# Designing a minibinder for a DUF2314 domain-containing protein

The target, a DUF2314 domain-containing protein from Pseudomonadota, or possibly one domain of it: MMKFALMLLPLFSGLSYAAEKIADKHQMVNVQDKNMAMAMEKARSTLDSFLAMSRNPPAGATGFKLKVMMSDDNGVEHFWMSPFKEVNSGFAGILANEPKVVKSVEWGKFYVFKREQISDWGYERDGKQMGSFTVCALFKSMPKDEVARYKKDYGFTCES

The starting binder, 86 residues long: MTTKELIEKIEKIIKFVEEEIKKEKNEELKKVLKEMREALKILLEIVKEDGKDAARWIKAMGMNLKELYAKYKELTGDDSFDYYFQ

The two are predicted to dock like this:
Amino acid sequence: MMKFALMLLPLFSGLSYAAEKIADKHQMVNVQDKNMAMAMEKARSTLDSFLAMSRNPPAGATGFKLKVMMSDDNGVEHFWMSPFKEVNSGFAGILANEPKVVKSVEWGKFYVFKREQISDWGYERDGKQMGSFTVCALFKSMPKDEVARYKKDYGFTCES
Amino acid sequence: MTTKELIEKIEKIIKFVEEEIKKEKNEELKKVLKEMREALKILLEIVKEDGKDAARWIKAMGMNLKELYAKYKELTGDDSFDYYFQ
């Protein structure tokens, strides 16, 4: 065990990166809501186009992320994973939201997940939030002034 | 450190963990070692694909390894590596 720990030290030397923290609503996936179900279906049916774009981003496109369903004995919660990579076993991503329900996961750690766990996708282009269909679905049940603030602060248009 | 040097280092660590798994008789500690091996294999795959973004993923791996070290301490009572996981 002592040799194992010593071999890991050079990997962590000189690293000073803050994990990404995404402020948009991550717990707001209600599967009983028809608008939410349509949003998740839109995301899943367009996922391949999104993934192709993420491999070869157009100018001005950044912040490619996946929303991922996770669960434990405490319940089900959906998390933004940013950044993410396609890997042989599915996907790997760095958890970008503070957990509120699922206690077995932690902000800033990476996790492996399968395509079937993906419930949304998103990216930013020229200050505008693209995709994020589940957040836009939630806006339909929120106070209008709160929605207007989110659209202004985070660039949501919700037009596609 | 170059991307090639990083890959070689990760490969060496994976081999070391695989040897420790073979030696380990405690099933819970063996499970911890296997989890470390799988996480390192994923990191290796990411670095081979895009070594320039490796620092962010290595930092995230450090978070995962901190959790695994906590399990190791619980199982063994050995806190001699606390300095490296603060």
């Amino acid at each position: 065990m002592m040799k194992f720990a010593l071999m890991l030290l050079p990997l962590f030397s000189g690293l000073s990166y803050a994990a990404e923290k995404i402020a948009d609503k991550h717990q707001m996936v209600n599967v009983q809501d028809k608008n939410m179900a349509m949003a998740m279906e839109k995301a899943r049916s367009t996922l391949d186009s999104f993934l192709a774009m993420s491999r070869n981003p157009p100018a001005g496109a950044t912040g490619f992320k996946l929303k991922v369903m996770m669960s434990d004995d405490n319940g089900v919660e959906h998390f933004w994973m940013s950044p993410f990579k396609e890997v042989n076993s599915g996907f790997a991503g760095i958890l970008a939201n503070e957990p509120k329900v699922v206690k077995s996961v932690e902000w800033g750690k990476f996790y492996v997940f399968k395509r079937e766990q993906i419930s949304d996708w998103g990216y930013e282009r020229d200050g505008k939030q693209m995709g994020s269909f589940t957040v836009c679905a939630l806006f339909k049940s929120m106070p209008k002034d709160e929605v207007a603030r989110y659209k202004k602060d985070y660039g949501f248009t919700c037009e596609s | 450190m170059t991307t090639k040097e990083l890959i070689e280092k990760i490969e060496k660590i994976i081999k070391f963990v695989e040897e420790e798994i073979k030696k380990e008789k405690n099933e819970e500690l063996k499970k911890v070692l296997k989890e470390m091996r799988e996480a390192l294999k994923i990191l290796l795959e990411i670095v081979k694909e895009d070594g320039k973004d490796a620092a962010r993923w290595i930092k995230a791996m450090g978070m995962n390894l901190k959790e695994l070290y906590a399990k190791y301490k619980e199982l063994t009572g050995d806190d001699s590596f606390d300095y490296y996981f603060q």

The site has two main parts. The target's greasy N-terminal helix, including F4, M7, L8 and L11, meets binder residues such as I13, F16, M36 and L65. The target's strands, carrying K85, I94, F110 and V112, meet binder helices 2 and 3, with the binder's W57 spread across them.

All structures here are computed, and every verdict on binding is a prediction from a modeled interface, not a measurement. Each round mutates the baseline, the best design so far. Target residues are called so; all others belong to the binder.

## The target's strands and N-terminal helix

Is the I42V variant predicted to be a stronger binder than the starting design, or a weaker one?

A stronger one. On helix 2, I42 rests against target V112, while valine reaches both V112 and F110. The smaller side chain may let the helix settle more snugly on the strands. Although K59 loses its hydrogen bond to the backbone of target Y17, I42V enters the baseline.

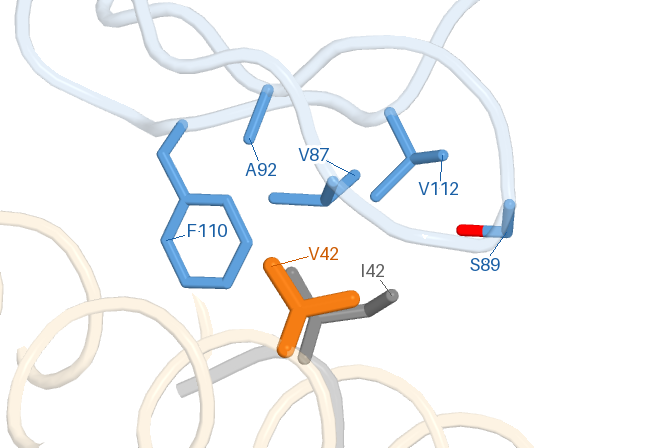
I42V, with the old side chain gray, the new one orange, and target residues including F110 and V112 blue. Only one of the repeated predictions is pictured each time, with dashes for its possible hydrogen bonds; a bond that most other predictions lack is treated as absent in the text.

Relative to the baseline, is the variant with K12S, D50A, R56W and W57F expected to bind more tightly or more loosely?

Far more loosely, and in a different pose. D50A removes a salt bridge to target K85. On helix 3, F57 lacks tryptophan's contacts with target P83, F84 and G93, though W56 now covers the first two. S12 gives up only a faint contact. The lost charge pair and smaller ring are plausible causes, but neither is tested alone.

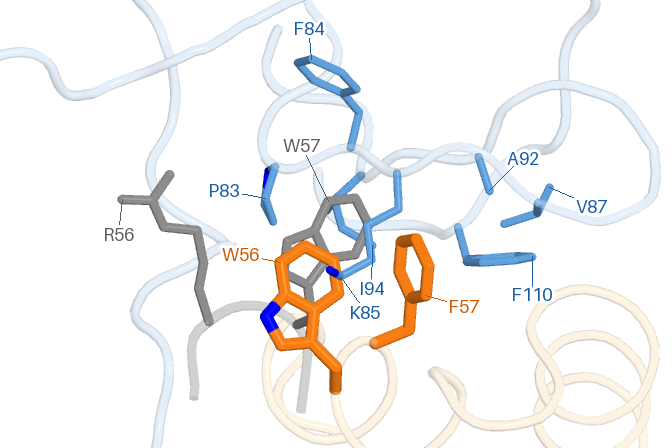
W57F and R56W beside target P83, F84, K85, I94 and F110.

Imagine the baseline with I13V, E45T, R56L and W57K. How would its predicted affinity compare?

It is far lower. No reliable pose emerges, so the new contacts are unknown. In the baseline, I13 lies on the target's helix, E45 on target V87 and N88, and R56 and W57 on the strands. Putting a charge where the broad W57 ring sat probably contributes.

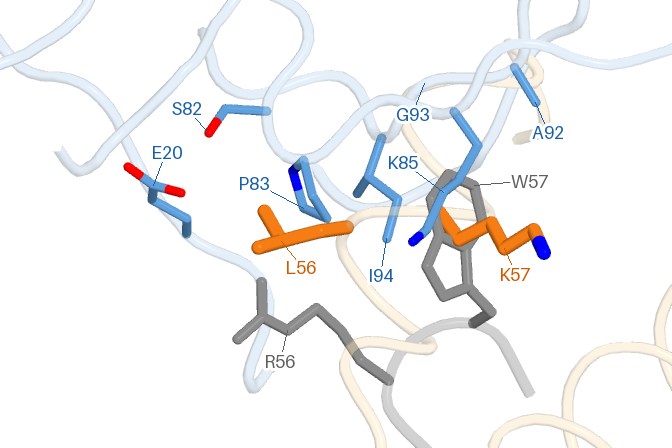
W57K and R56L laid onto the earlier design's pose, near target P83, K85, A92 and I94.

Do I13W and R56W weaken the modeled interaction?

Yes, they do. On helix 1, W13 keeps target L11 but trades M7 and L8 for F12, while W56 adds target Y17. The pose shifts, and F16 leaves target K3, F4 and M7. The added bulk may push helix 1 out of place.

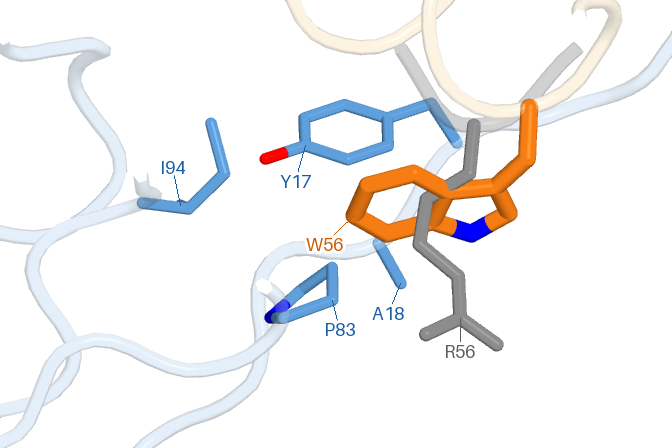
R56W with target Y17, A18, P83 and I94.

Which better describes the prediction for F16I with A60V: stronger binding or weaker?

Weaker. F16 covers target K3, F4 and M7, whereas isoleucine reaches only target M2. On helix 3, V60 exchanges target F110 for Y17. The binder shifts, and E49 replaces D50 as the partner of target K85. Either mutation could be disturbing the fit.

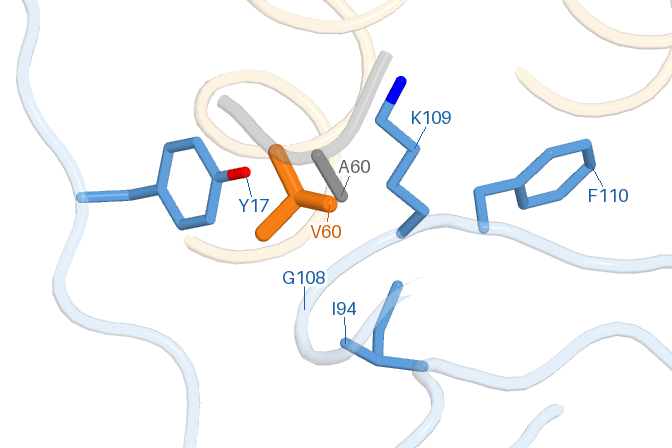
A60V among target Y17, I94 and F110.

Is the I10L variant computed to be a tighter or a looser binder than the baseline?

Neither; predicted affinity is about the same. Both side chains only graze target L11 from helix 1, which may explain why swapping these similar residues matters little. The baseline still carries I42V alone.

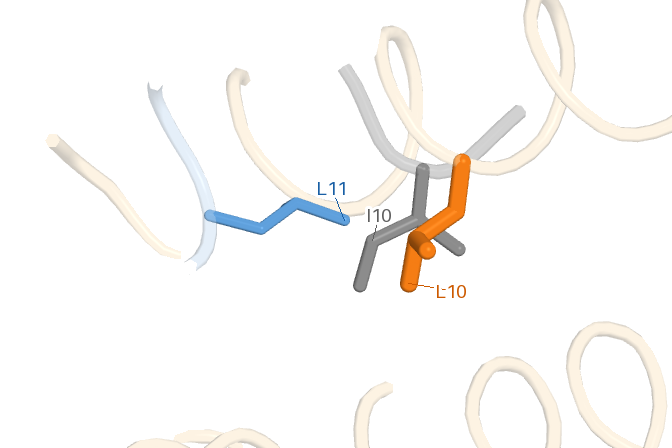
I10L next to target L11.

## Helices 2 and 3 against the strands and nearby loops

Suppose the baseline takes L6M, K9E, E45K and K59L. How does its modeled affinity compare?

It is lower. Positions 6 and 9 on helix 1 have little contact before or after. K45 stays on target V87 and N88, hydrogen bonding to the latter, and L59 gains packing on target L15 and Y17. R56 loses target I94, but the contacts do not clearly explain the decline.

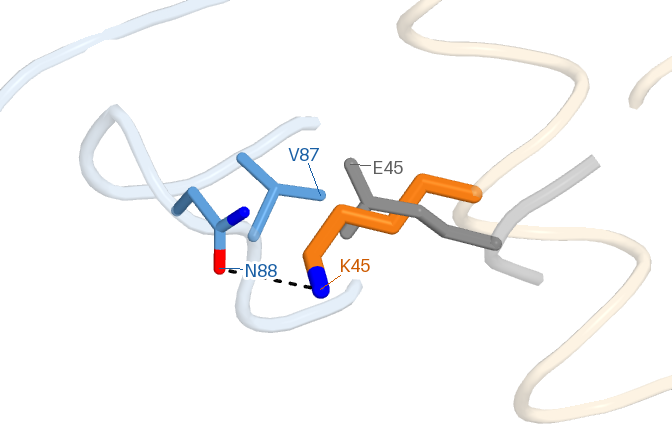
E45K beside target V87 and N88.

Does combining E38L, A39Y, A55G and Y83E weaken the predicted interaction?

No, it tightens. On helix 2, A39 only brushes target F110, whereas tyrosine lies across F110, Y111 and V112. L38 reaches target V112, where glutamate had no steady contact. G55 skims target L15 and Y17, and loop position 83 stays off the interface. Better cover of the hydrophobic strand is a likely reason, though the credit cannot be divided. All four mutations join the baseline.

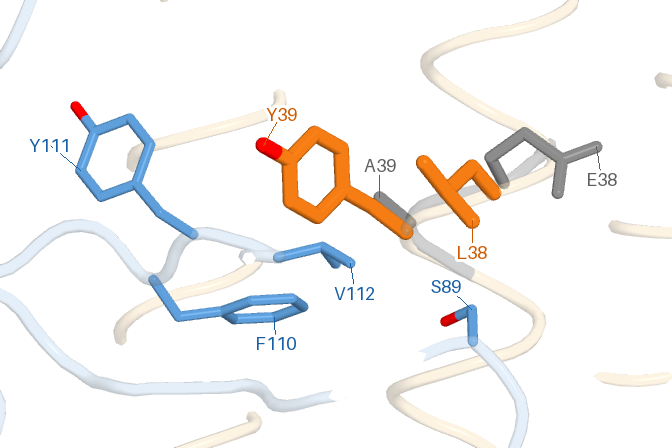
A39Y and E38L with target S89, F110, Y111 and V112.

Should E45Q with R56F give a stronger or a weaker predicted binder?

A weaker one. Q45 keeps glutamate's contacts, including the hydrogen bond to the backbone of target N88. F56 gains target I94 but cannot make the salt bridge to target E20 that R56 has in this baseline. That loss may contribute, as may a shift in pose that takes Y39 off target Y111 and brings E67 near the like-charged target E106.

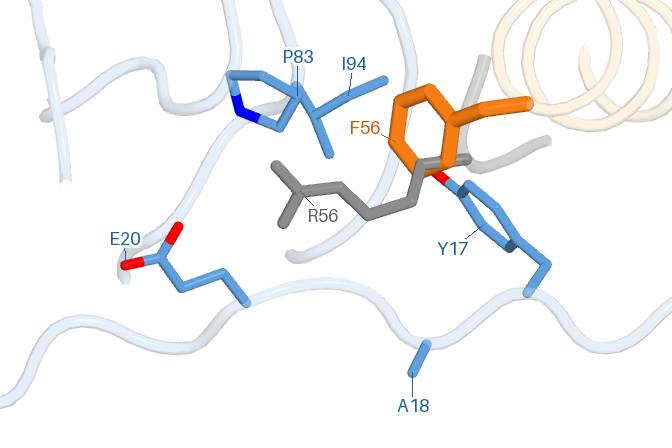
R56F near target Y17, E20, P83 and I94.

Compared with the baseline, is modeled binding tighter or looser with A60K?

Much looser. Alanine tucks against target I94, K109 and F110. Lysine reaches target Y17 and hydrogen bonds to the backbone of target G108, but M63 and N64 lose packing on target G108 and K109, and E49 loses its salt bridge. This lone mutation suggests that the spot suits a long, charged side chain poorly, whatever new contacts it makes.

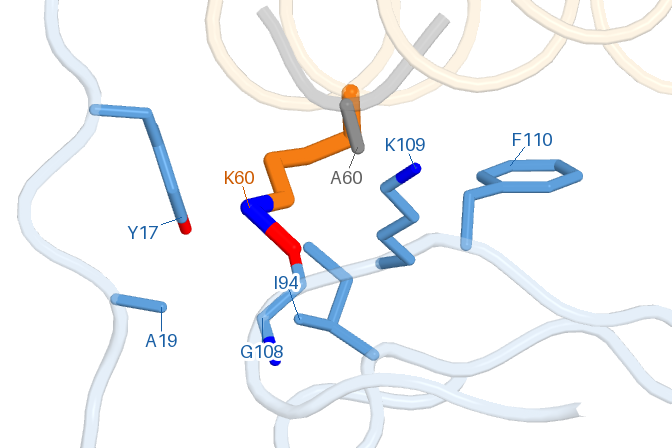
A60K among target Y17, I94, G108, K109 and F110.

Imagine a binder differing from the baseline only by Y39G. What happens to its expected affinity?

It falls. The ring's packing on target F110, Y111 and V112 dwindles to a faint touch on the first, and V42 loses target V112. This supports a role for the tyrosine itself, although glycine may also loosen helix 2.

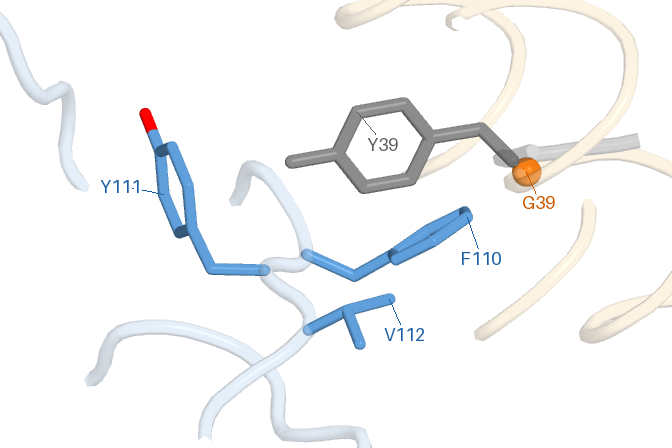
Y39G facing target F110, Y111 and V112.

Do L38A, E45K, K59L and F81Y together weaken the computed interaction?

Yes, greatly. A38 loses target V112 and K45 loses target N88, while L59 stays on target Y17. In the binder's C-terminal loop, Y81 trades target M1 and A5 for M2. Y39 also slips off target Y111 and V112, so thinner packing along helix 2 may be part of the cause.

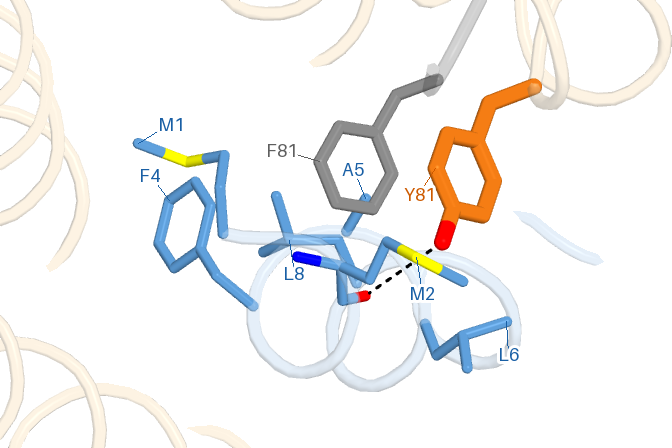
F81Y near target M1, M2, F4 and A5.

## Around target F110

Which describes the variant with L43F and K52E: a stronger predicted binder than the baseline, or a weaker one?

A stronger one. On helix 2, L43 hardly reaches target F110, whereas phenylalanine packs against it. Y39 gains a hydrogen bond to the backbone of target V112. Loop position 52 has no steady contact either way, so aromatic packing is the likelier explanation, though the charge reversal could contribute. Both mutations are carried forward.

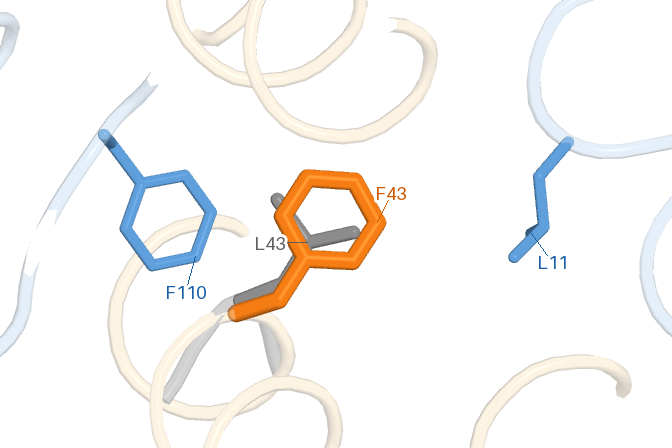
L43F with target L11 and F110.

Relative to this baseline, do K9D and M61I make predicted binding tighter or looser?

Far looser. D9 retains little of lysine's contact with target P10. On helix 3, I61 still meets target F110, but F43 no longer does, and Y39 loses its backbone hydrogen bond. Branched isoleucine may disrupt packing that flexible methionine allows, although K9D cannot be excluded.

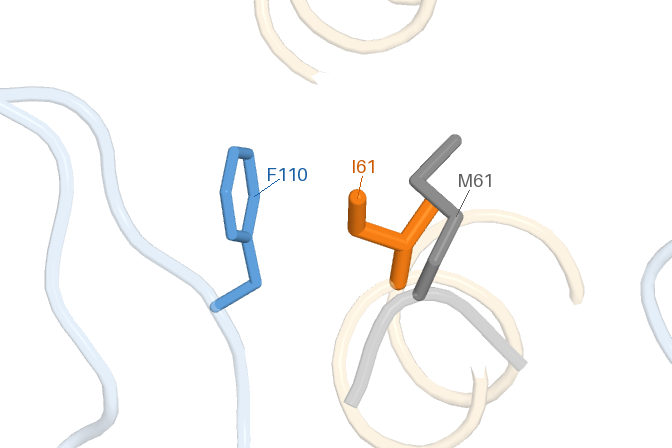
M61I beside target F110.

Picture the baseline with L38E, F43L, K59Y and A60G. How would computed affinity compare?

It is much lower. L43 and G60 keep only glancing contact with target F110, and G60 also gives up alanine's packing on target I94 and K109. E38 loses a faint touch on target S89, while Y59 remains on target Y17. Reduced packing around target F110 probably matters, and glycine may also destabilize helix 3.

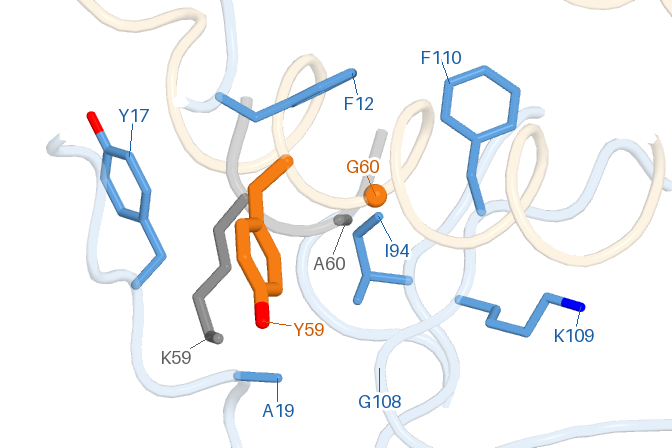
A60G and K59Y near target Y17, I94, K109 and F110.

## The whole interface

The best design carries E38L, A39Y, I42V, L43F, K52E, A55G and Y83E. Its interface is modeled with confidence, and it is predicted to bind far better than the start.

Its sequence: MTTKELIEKIEKIIKFVEEEIKKEKNEELKKVLKEMRLYLKVFLEIVKEDGEDAGRWIKAMGMNLKELYAKYKELTGDDSFDEYFQ

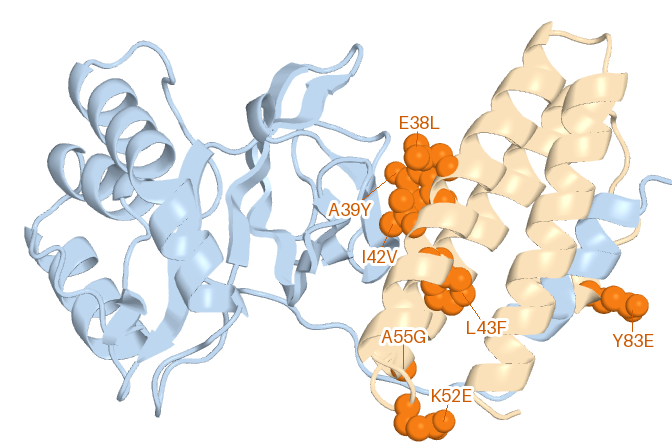
The final complex, with the target pale blue, the binder pale orange, and side chains that differ from the start as orange spheres.

The predictions favor close hydrophobic packing around target F110 and V112: aromatic rings at binder positions 39 and 43, a compact valine at 42, alanine at 60 and methionine at 61. Single mutations support Y39, V42 and A60, while the other preferences are inferred from combinations.

They also favor keeping W57 across the strands, and I13 and F16 on the target's N-terminal helix. Around this core, the best model pairs E49 and D50 with target K85, R56 with target E20, and E67 with target K109, while E45 hydrogen bonds to the backbone of target N88.

The predictions argue against lysine at 60, glycine at 39 and, less directly, valine or glycine at 60 and hydrophobic replacements for R56. A new contact is most promising when its neighbors keep theirs.